# Designing a minibinder for a bacterial BAG domain-containing protein

Target, a bacterial BAG domain-containing protein: MALLPAPGWSNLPACSTLRAMAGKLSPRAQAKLATLKAATDKVHHVHGLVERYAAVRDPQQAQQLNQPLKRAFRQLKVDLLVEGLDTMSELAGSMEIAAGRGGSRRQKIRILREGVGSLRFQIEQAQRNVVAEDEAEAEREKREAERQAEQKEDD

Starting binder: DFDRFRSLEGLRRVTLRGLRFVESIQRRGGDDDPDLEDLLRRILRMIRRSRNIDELRQIRRAVFILGLIVSDDDDLRDFFDRFNRRA

Modelled complex:
Amino acid sequence: MALLPAPGWSNLPACSTLRAMAGKLSPRAQAKLATLKAATDKVHHVHGLVERYAAVRDPQQAQQLNQPLKRAFRQLKVDLLVEGLDTMSELAGSMEIAAGRGGSRRQKIRILREGVGSLRFQIEQAQRNVVAEDEAEAEREKREAERQAEQKEDD
Amino acid sequence: DFDRFRSLEGLRRVTLRGLRFVESIQRRGGDDDPDLEDLLRRILRMIRRSRNIDELRQIRRAVFILGLIVSDDDDLRDFFDRFNRRA
């Protein structure tokens, strides 16, 4: 694993690559990618809160971050639901529950990190799906235009 | 481990088994948590309705996280065994 060339940033569009691809995509696909970029930024912000929680040494100060974490995941759940990202919204909701439950702080950190990682992966998959669907739609439109051009010649 | 059963229905069965285990732990605990109960019901509906294997993989991940949330140390071994067992 570590000896292989790892596309650590993967073939998934990086920020600059997404901008270039957005210029080549339909307006509908551009809007979907903008939504997913906003979701990425929101997940990144929440990830920052999780890492602040993980970095705090004083248990009482860490406990003070439980409610901010819970609120952040609740807001993320709502934002994802409004955007129609239902599976991601439910995962954020499970993270909201985790932030509010008692138990081992070490285990809570692990759970929250796992959930953020899963959200990032799911957004990246959704971005790939948007590009693939747009390419398929463009191909269908090209074939339809070719059929109609042929029909006009016969007329 | 799902190479031979990378079908939608195989993944659905395994995901449902994991959710049932989470539900059984939650019921045994005796505590009323209506937010968690609502989430579990929504997850069940998503498992039953999904026709997309990538979506089911995402739901399976959510079920895994819920298993971590509801399990104590004694439950985790049983949860991992049931969650990972092939359908």
């Amino acid at each position: 694993m570590a000896l292989l060339p790892a596309p650590g940033w993967s073939n998934l569009p990086a920020c600059s690559t997404l901008r270039a691809m957005a210029g080549k995509l339909s307006p509908r696909a551009q809007a979907k990618l903008a939504t997913l970029k906003a979701a990425t930024d929101k997940v990144h912000h929440v990830h920052g809160l999780v890492e602040r929680y993980a970095a705090v040494r004083d248990p009482q100060q860490a406990q003070q971050l439980n409610q901010p974490l819970k609120r952040a995941f609740r807001q993320l759940k709502v934002d994802l639901l409004v955007e129609g990202l239902d599976t991601m919204s439910e995962l954020a909701g499970s993270m909201e529950i985790a932030a509010g439950r008692g138990g081992s702080r070490r285990q809570k950190i692990r759970i929250l990190r796992e959930g953020v990682g899963s959200l990032r992966f799911q957004i990246e998959q959704a971005q790939r799906n948007v590009v693939a669907e747009d390419e398929a739609e463009a191909e269908r439109e090209k074939r339809e235009a070719e059929r109609q051009a042929e029909q006009k010649e016969d007329d | 481990d799902f190479d031979r059963f990378r079908s939608l229905e195989g993944l659905r069965r395994v995901t449902l088994r994991g959710l049932r285990f989470v539900e059984s732990i939650q019921r045994r605990g005796g505590d009323d948590d209506p937010d968690l109960e609502d989430l579990l019901r929504r997850i069940l509906r998503m498992i039953r309705r999904s026709r997309n294997i990538d979506e089911l993989r995402q739901i399976r991940r959510a079920v895994f996280i819920l298993g971590l949330i509801v399990s104590d140390d004694d439950d985790l071994r049983d949860f991992f065994d049931r969650f990972n067992r092939r359908a």

All structures and outcomes here were computed, and none has been tested by experiment.

## Helices 2 and 3 near target T87 and E90

Once L39→K and M46→E were made in binder helix 2, the predicted interaction was severely undermined. L39 had rested against target E90 and S94, and M46 against target T87 and E90, but the variant could not be placed reliably on the target. A glutamate beside E90 may have been repelled, and lysine may have been a poor substitute for leucine's packing. Neither change was tested alone.

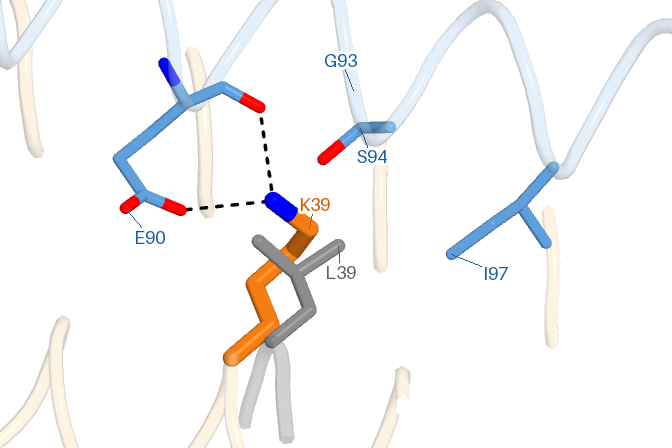
L39→K near target E90, G93, S94 and I97, with the old side chain gray, the new one orange and the target's residues blue. The close-ups each come from a single predicted structure, whose polar contacts are dashed; the text follows the consensus of the predictions, so the two can differ.

E55→N, in binder helix 3, left a much weaker predicted binder. E55 had only grazed target T87, yet the shorter, neutral asparagine gave no dependable model of the complex. That faint contact did not explain so large a loss.

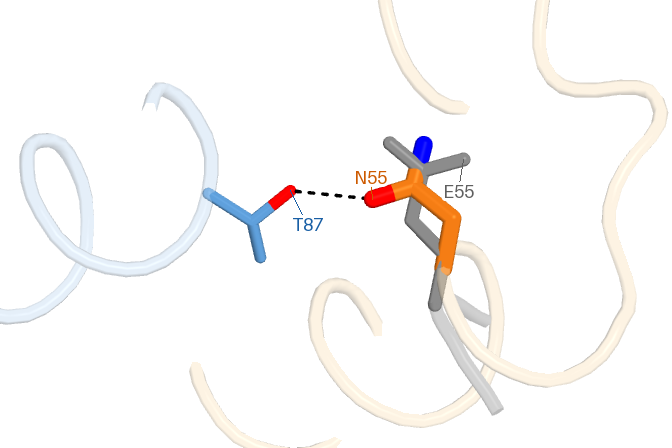
E55→N beside target T87.

After M46→K and R61→Q, the binder was predicted to bind tighter, and this variant became the parent sequence. Where methionine had only packed, K46 formed salt bridges with target D86 and E90 while still lying against E90. In helix 3, R61 had hardly reached target S118, whereas Q61 packed against it and hydrogen-bonded to target E114. Binder E55 also gained packing and a hydrogen bond with target T87, and binder A62 met target L91. Lysine plausibly suited the acidic patch, though the credit could not be divided between the changes.

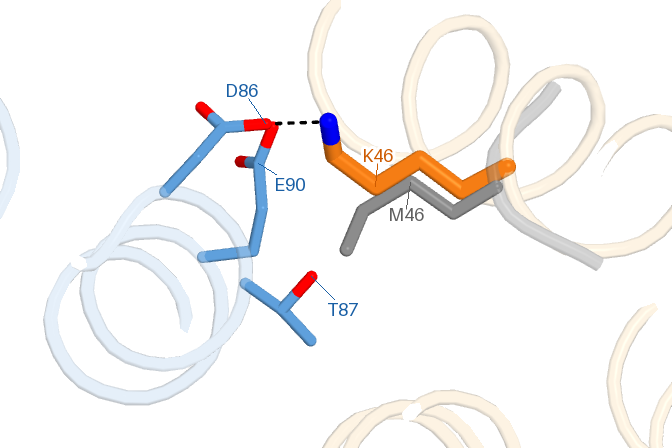
M46→K with target D86, T87 and E90.

## Positions set back from the interface

The pair I43→T and D81→N seemed to hurt predicted binding. Neither position, in helices 2 and 4 respectively, held a steady target contact before or after. Elsewhere, binder E55, A62 and I65 lost packing against target T87, L91 and S94, although binder I69 gained a contact with S94. A small polar threonine may have supported the binder's helices less well than isoleucine.

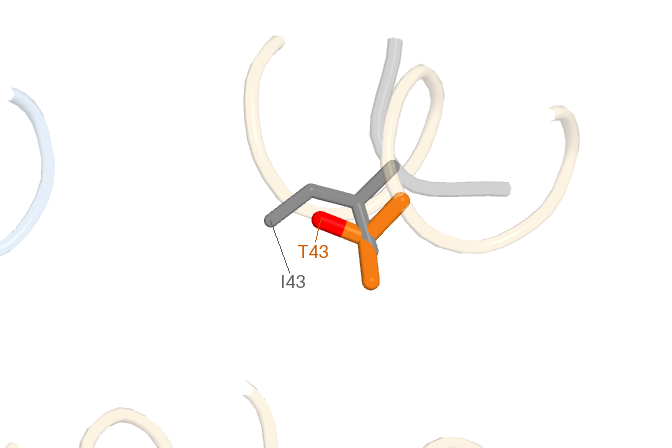
I43→T, with no target residue close enough to be drawn.

Once D81→N was made alone, the predicted interaction was about that of the parent sequence. Neither side chain engaged the target, which pointed to I43→T as the likelier cause of the previous loss.

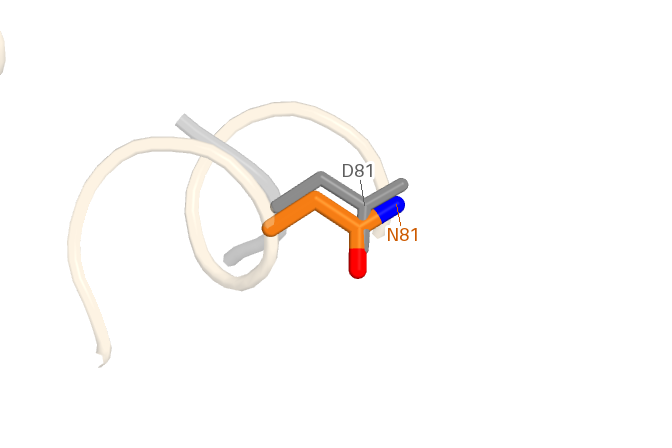
D81→N, with no target residue close enough to be drawn.

## Helix 3 near target L91 and E114

F64→I with I65→H left a weaker predicted binder. F64 had lain against target E114, and isoleucine lost that contact. I65 had packed against target L91, S94 and E114. Histidine kept the first two, added target M95 and I111, and hydrogen-bonded to S94 and the I111 backbone. Burying a polar ring among hydrophobic side chains may have cost more than those bonds returned, although the change at 64 could also have contributed.

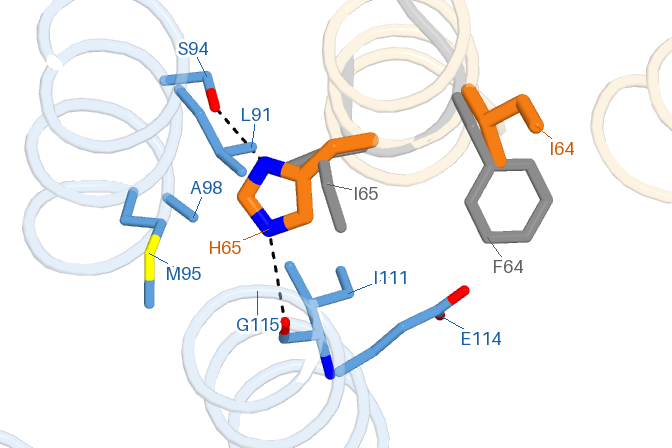
I65→H and F64→I, with target L91, S94, M95, I111 and E114.

## Helix 1 and the helix 2 face

After G18→Y in helix 1, the binder was expected to bind about as before. Neither glycine nor the much larger tyrosine made lasting contact with the target. The contact with target S94 merely passed from binder I65 to I69.

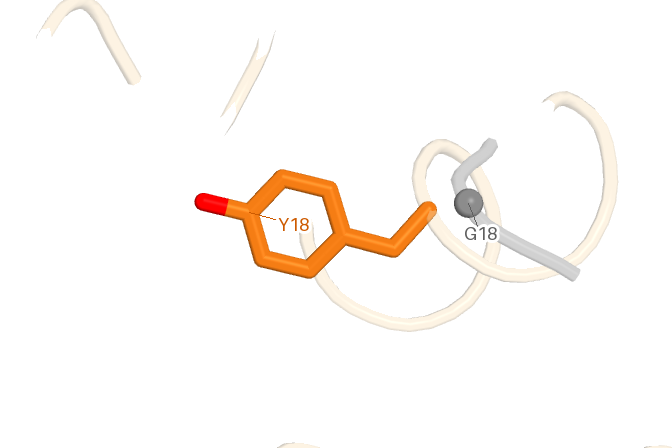
G18→Y, with no target residue close enough to be drawn.

L36→V with R42→D, both in helix 2, seemed to hurt predicted binding badly. L36 had packed against target I97, and R42 had both packed and formed a salt bridge with target E90. The variant had no trustworthy bound arrangement. Aspartate probably turned attraction to E90 into repulsion, and the shorter valine may have fallen short of I97, but their effects were not separated.

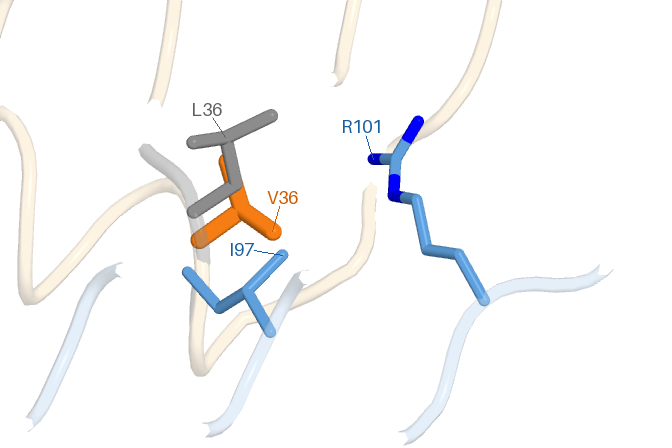
L36→V near target I97 and R101.

## Helix 3 near target T87 and L91

Once A62→W and F80→W were made, the predicted interaction was preserved at about the parent's level. A62 had touched only target L91, while W62 also packed against target E90 and hydrogen-bonded to target S94. In helix 4, F80 had skimmed target R110, and W80 made no steady contact. Binder D31 gained a salt bridge with target R101, but binder L36, L39 and R42 each lost packing. The large ring at 62 may have gained contacts at the expense of helix 2.

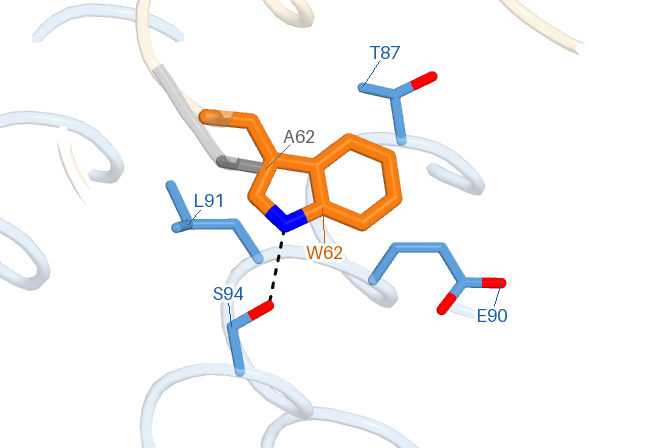
A62→W with target T87, E90, L91 and S94.

A62→E left a far weaker predicted binder. Alanine's contact with target L91 gave way to a complex that could not be modelled with confidence. A carboxylate beside hydrophobic L91 and acidic target E90 was probably unfavorable on both counts.

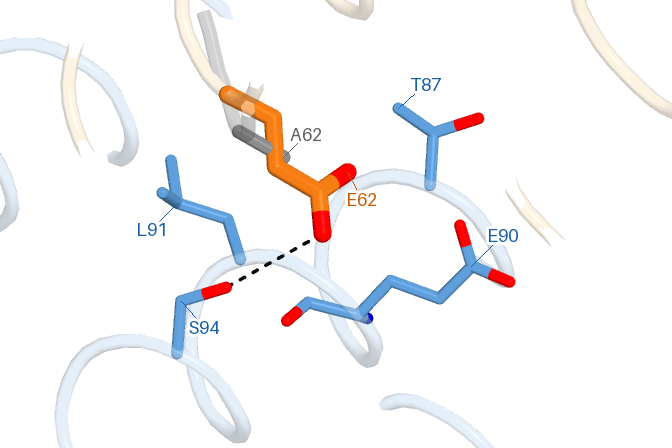
A62→E with target T87, E90, L91 and S94.

After E55→L and Q58→V, the binder was predicted to bind far more loosely. E55 had hydrogen-bonded to target T87, and Q58 had packed against target T87 and Q122. No convincing complex emerged. Leucine could not supply the hydrogen bond, and valine is short and less favorable in a helix, so either may have mattered. Both replacements of E55 had now accompanied large losses.

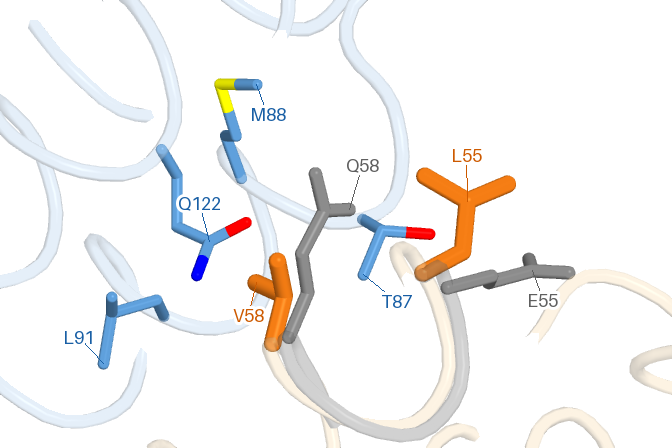
Q58→V and E55→L, with target T87, M88, L91 and Q122.

## Charged residues facing target R101, D86 and E90

D33→K, in the loop before helix 2, seemed to hurt predicted binding greatly. D33 had formed a salt bridge with target R101, whereas lysine found no stable partner. The backbone of binder I69 picked up a hydrogen bond to R101, which apparently could not offset replacing an attractive charge with a repulsive one.

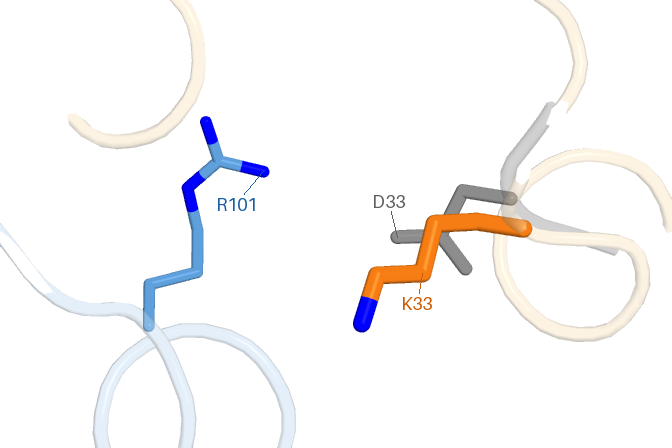
D33→K near target R101.

Once K46→A was made, the predicted interaction was sharply undermined. Both salt bridges, to target D86 and E90, disappeared, and alanine only brushed E90. Binder E55 also lost its hydrogen bond to target T87, although binder Q58 gained one. This single change supported a need for a long, positive side chain at 46.

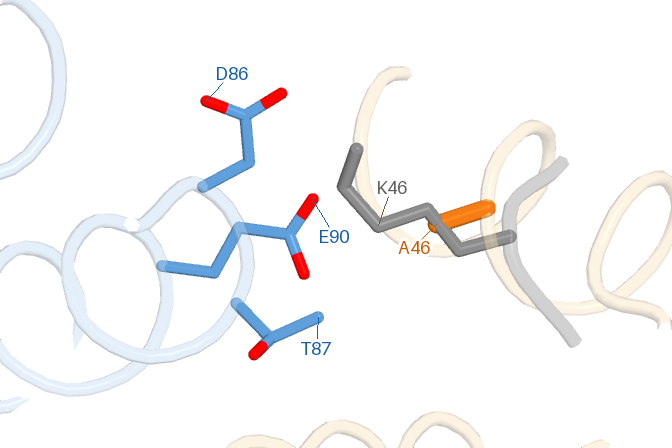
K46→A with target D86, T87 and E90.

R42→N left a weaker predicted binder. Arginine's salt bridge and packing with target E90 shrank to a marginal touch. Binder D35 gained a salt bridge with target R74 but also came near the like-charged target E96. Asparagine presumably lacked both the reach and the charge that E90 favored.

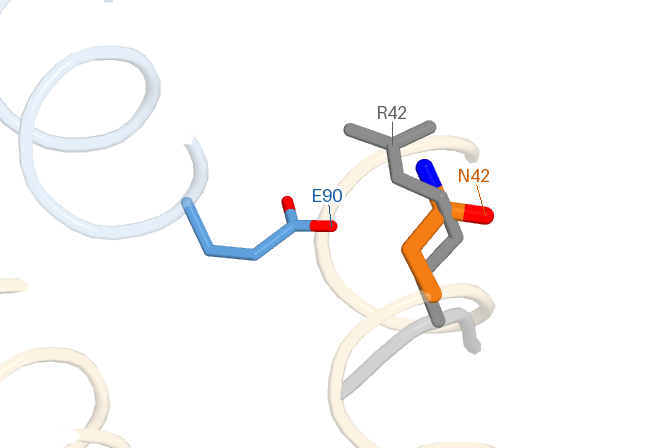
R42→N beside target E90.

## Along the length of helix 3

After A62→L, the binder was predicted to bind tighter, and this variant became the parent sequence. Leucine kept alanine's contact with target L91 and extended to target E90. The gain came although binder R42 neared the like-charged target K77 and binder E55 lost its packing against target T87. Leucine probably filled the space better than alanine, without glutamate's charge or tryptophan's bulk.

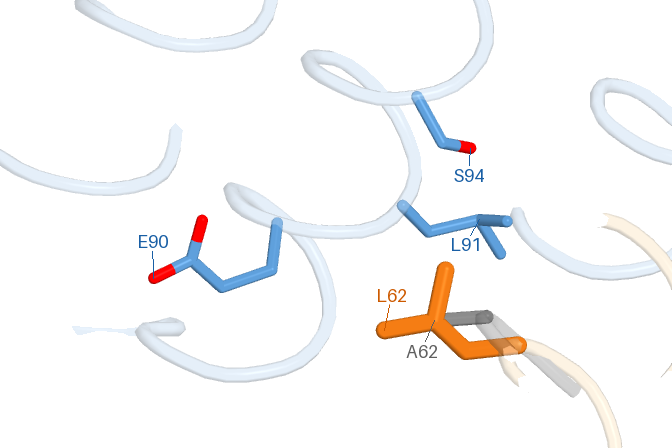
A62→L with target E90, L91 and S94.

D54→A with F64→Q seemed neutral for predicted binding. The hydrogen bond from D54 to target N129 dwindled to a light touch, and Q64 lost phenylalanine's packing against target E114. Meanwhile, the backbone of binder Q58 hydrogen-bonded to target Q122, and binder Q61 met target F121. The lost contacts were either dispensable or compensated, which cast more suspicion on I65→H in the earlier pair.

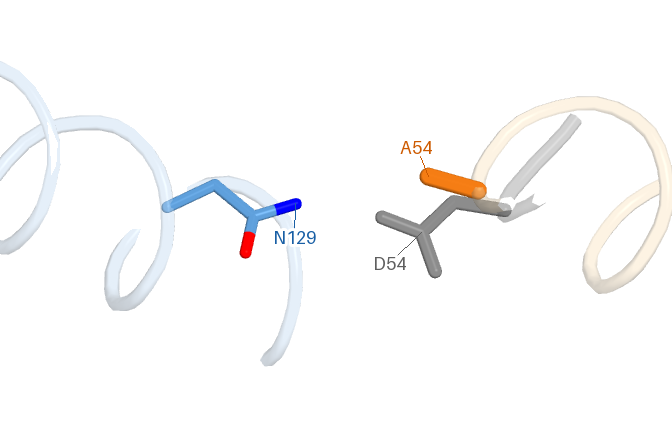
D54→A near target N129.

Once Q58→R and I65→M were made, the predicted interaction stayed about the same, and the parent sequence was kept. R58 retained glutamine's contacts with target T87 and Q122 and added target M88. M65 retained isoleucine's contacts with target L91, M95 and E114 and added target I111 and G115. These flexible side chains appeared to fit, but touching more residues brought no clear benefit.

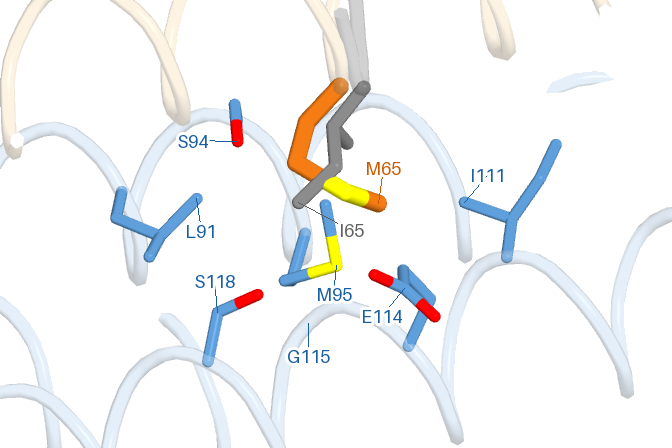
I65→M with target L91, M95, I111, E114 and G115.

## The resulting design

The best design carried M46→K, R61→Q and A62→L. It was predicted to bind far better than the starting binder, with a confidently modelled interface.

Final binder: DFDRFRSLEGLRRVTLRGLRFVESIQRRGGDDDPDLEDLLRRILRKIRRSRNIDELRQIRQLVFILGLIVSDDDDLRDFFDRFNRRA

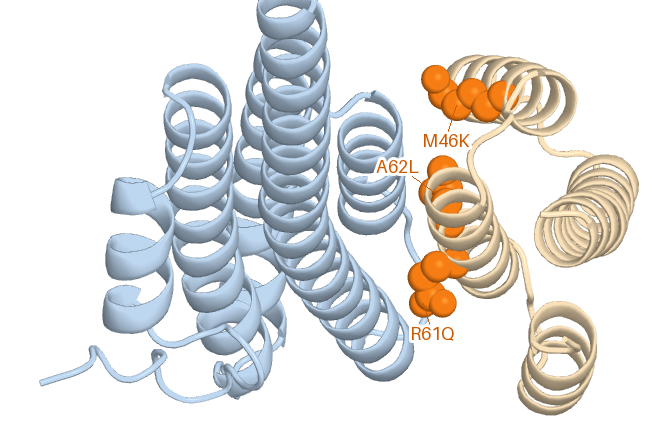
The final complex, with the target pale blue, the binder pale orange and the side chains that differ from the start as orange spheres.

## What the target wants from a binder

The predictions favored complementary charges: long, positive side chains at binder 42 and 46 facing target E90 and D86, and an acidic residue at binder 33 facing target R101. They also favored keeping binder E55 beside target T87.

Around target L91, the models preferred hydrophobic side chains, with leucine best at binder 62 and isoleucine or methionine accepted at 65. Binder L36, L39, L68 and I69 completed the packing against target I97, S94, I111 and A98, though none was varied alone. Glutamine or arginine served at binder 58, and Q61 hydrogen-bonded to target S118 in the final model. Binder 18, 54, 64, 80 and 81 appeared more tolerant.

The predictions argued against acidic side chains near target E90, a positive one facing R101, and shortening binder 42 or 46. Less certainly, they disfavored polar replacements at binder 43 and 65. Extra contacts alone did not guarantee better predicted binding.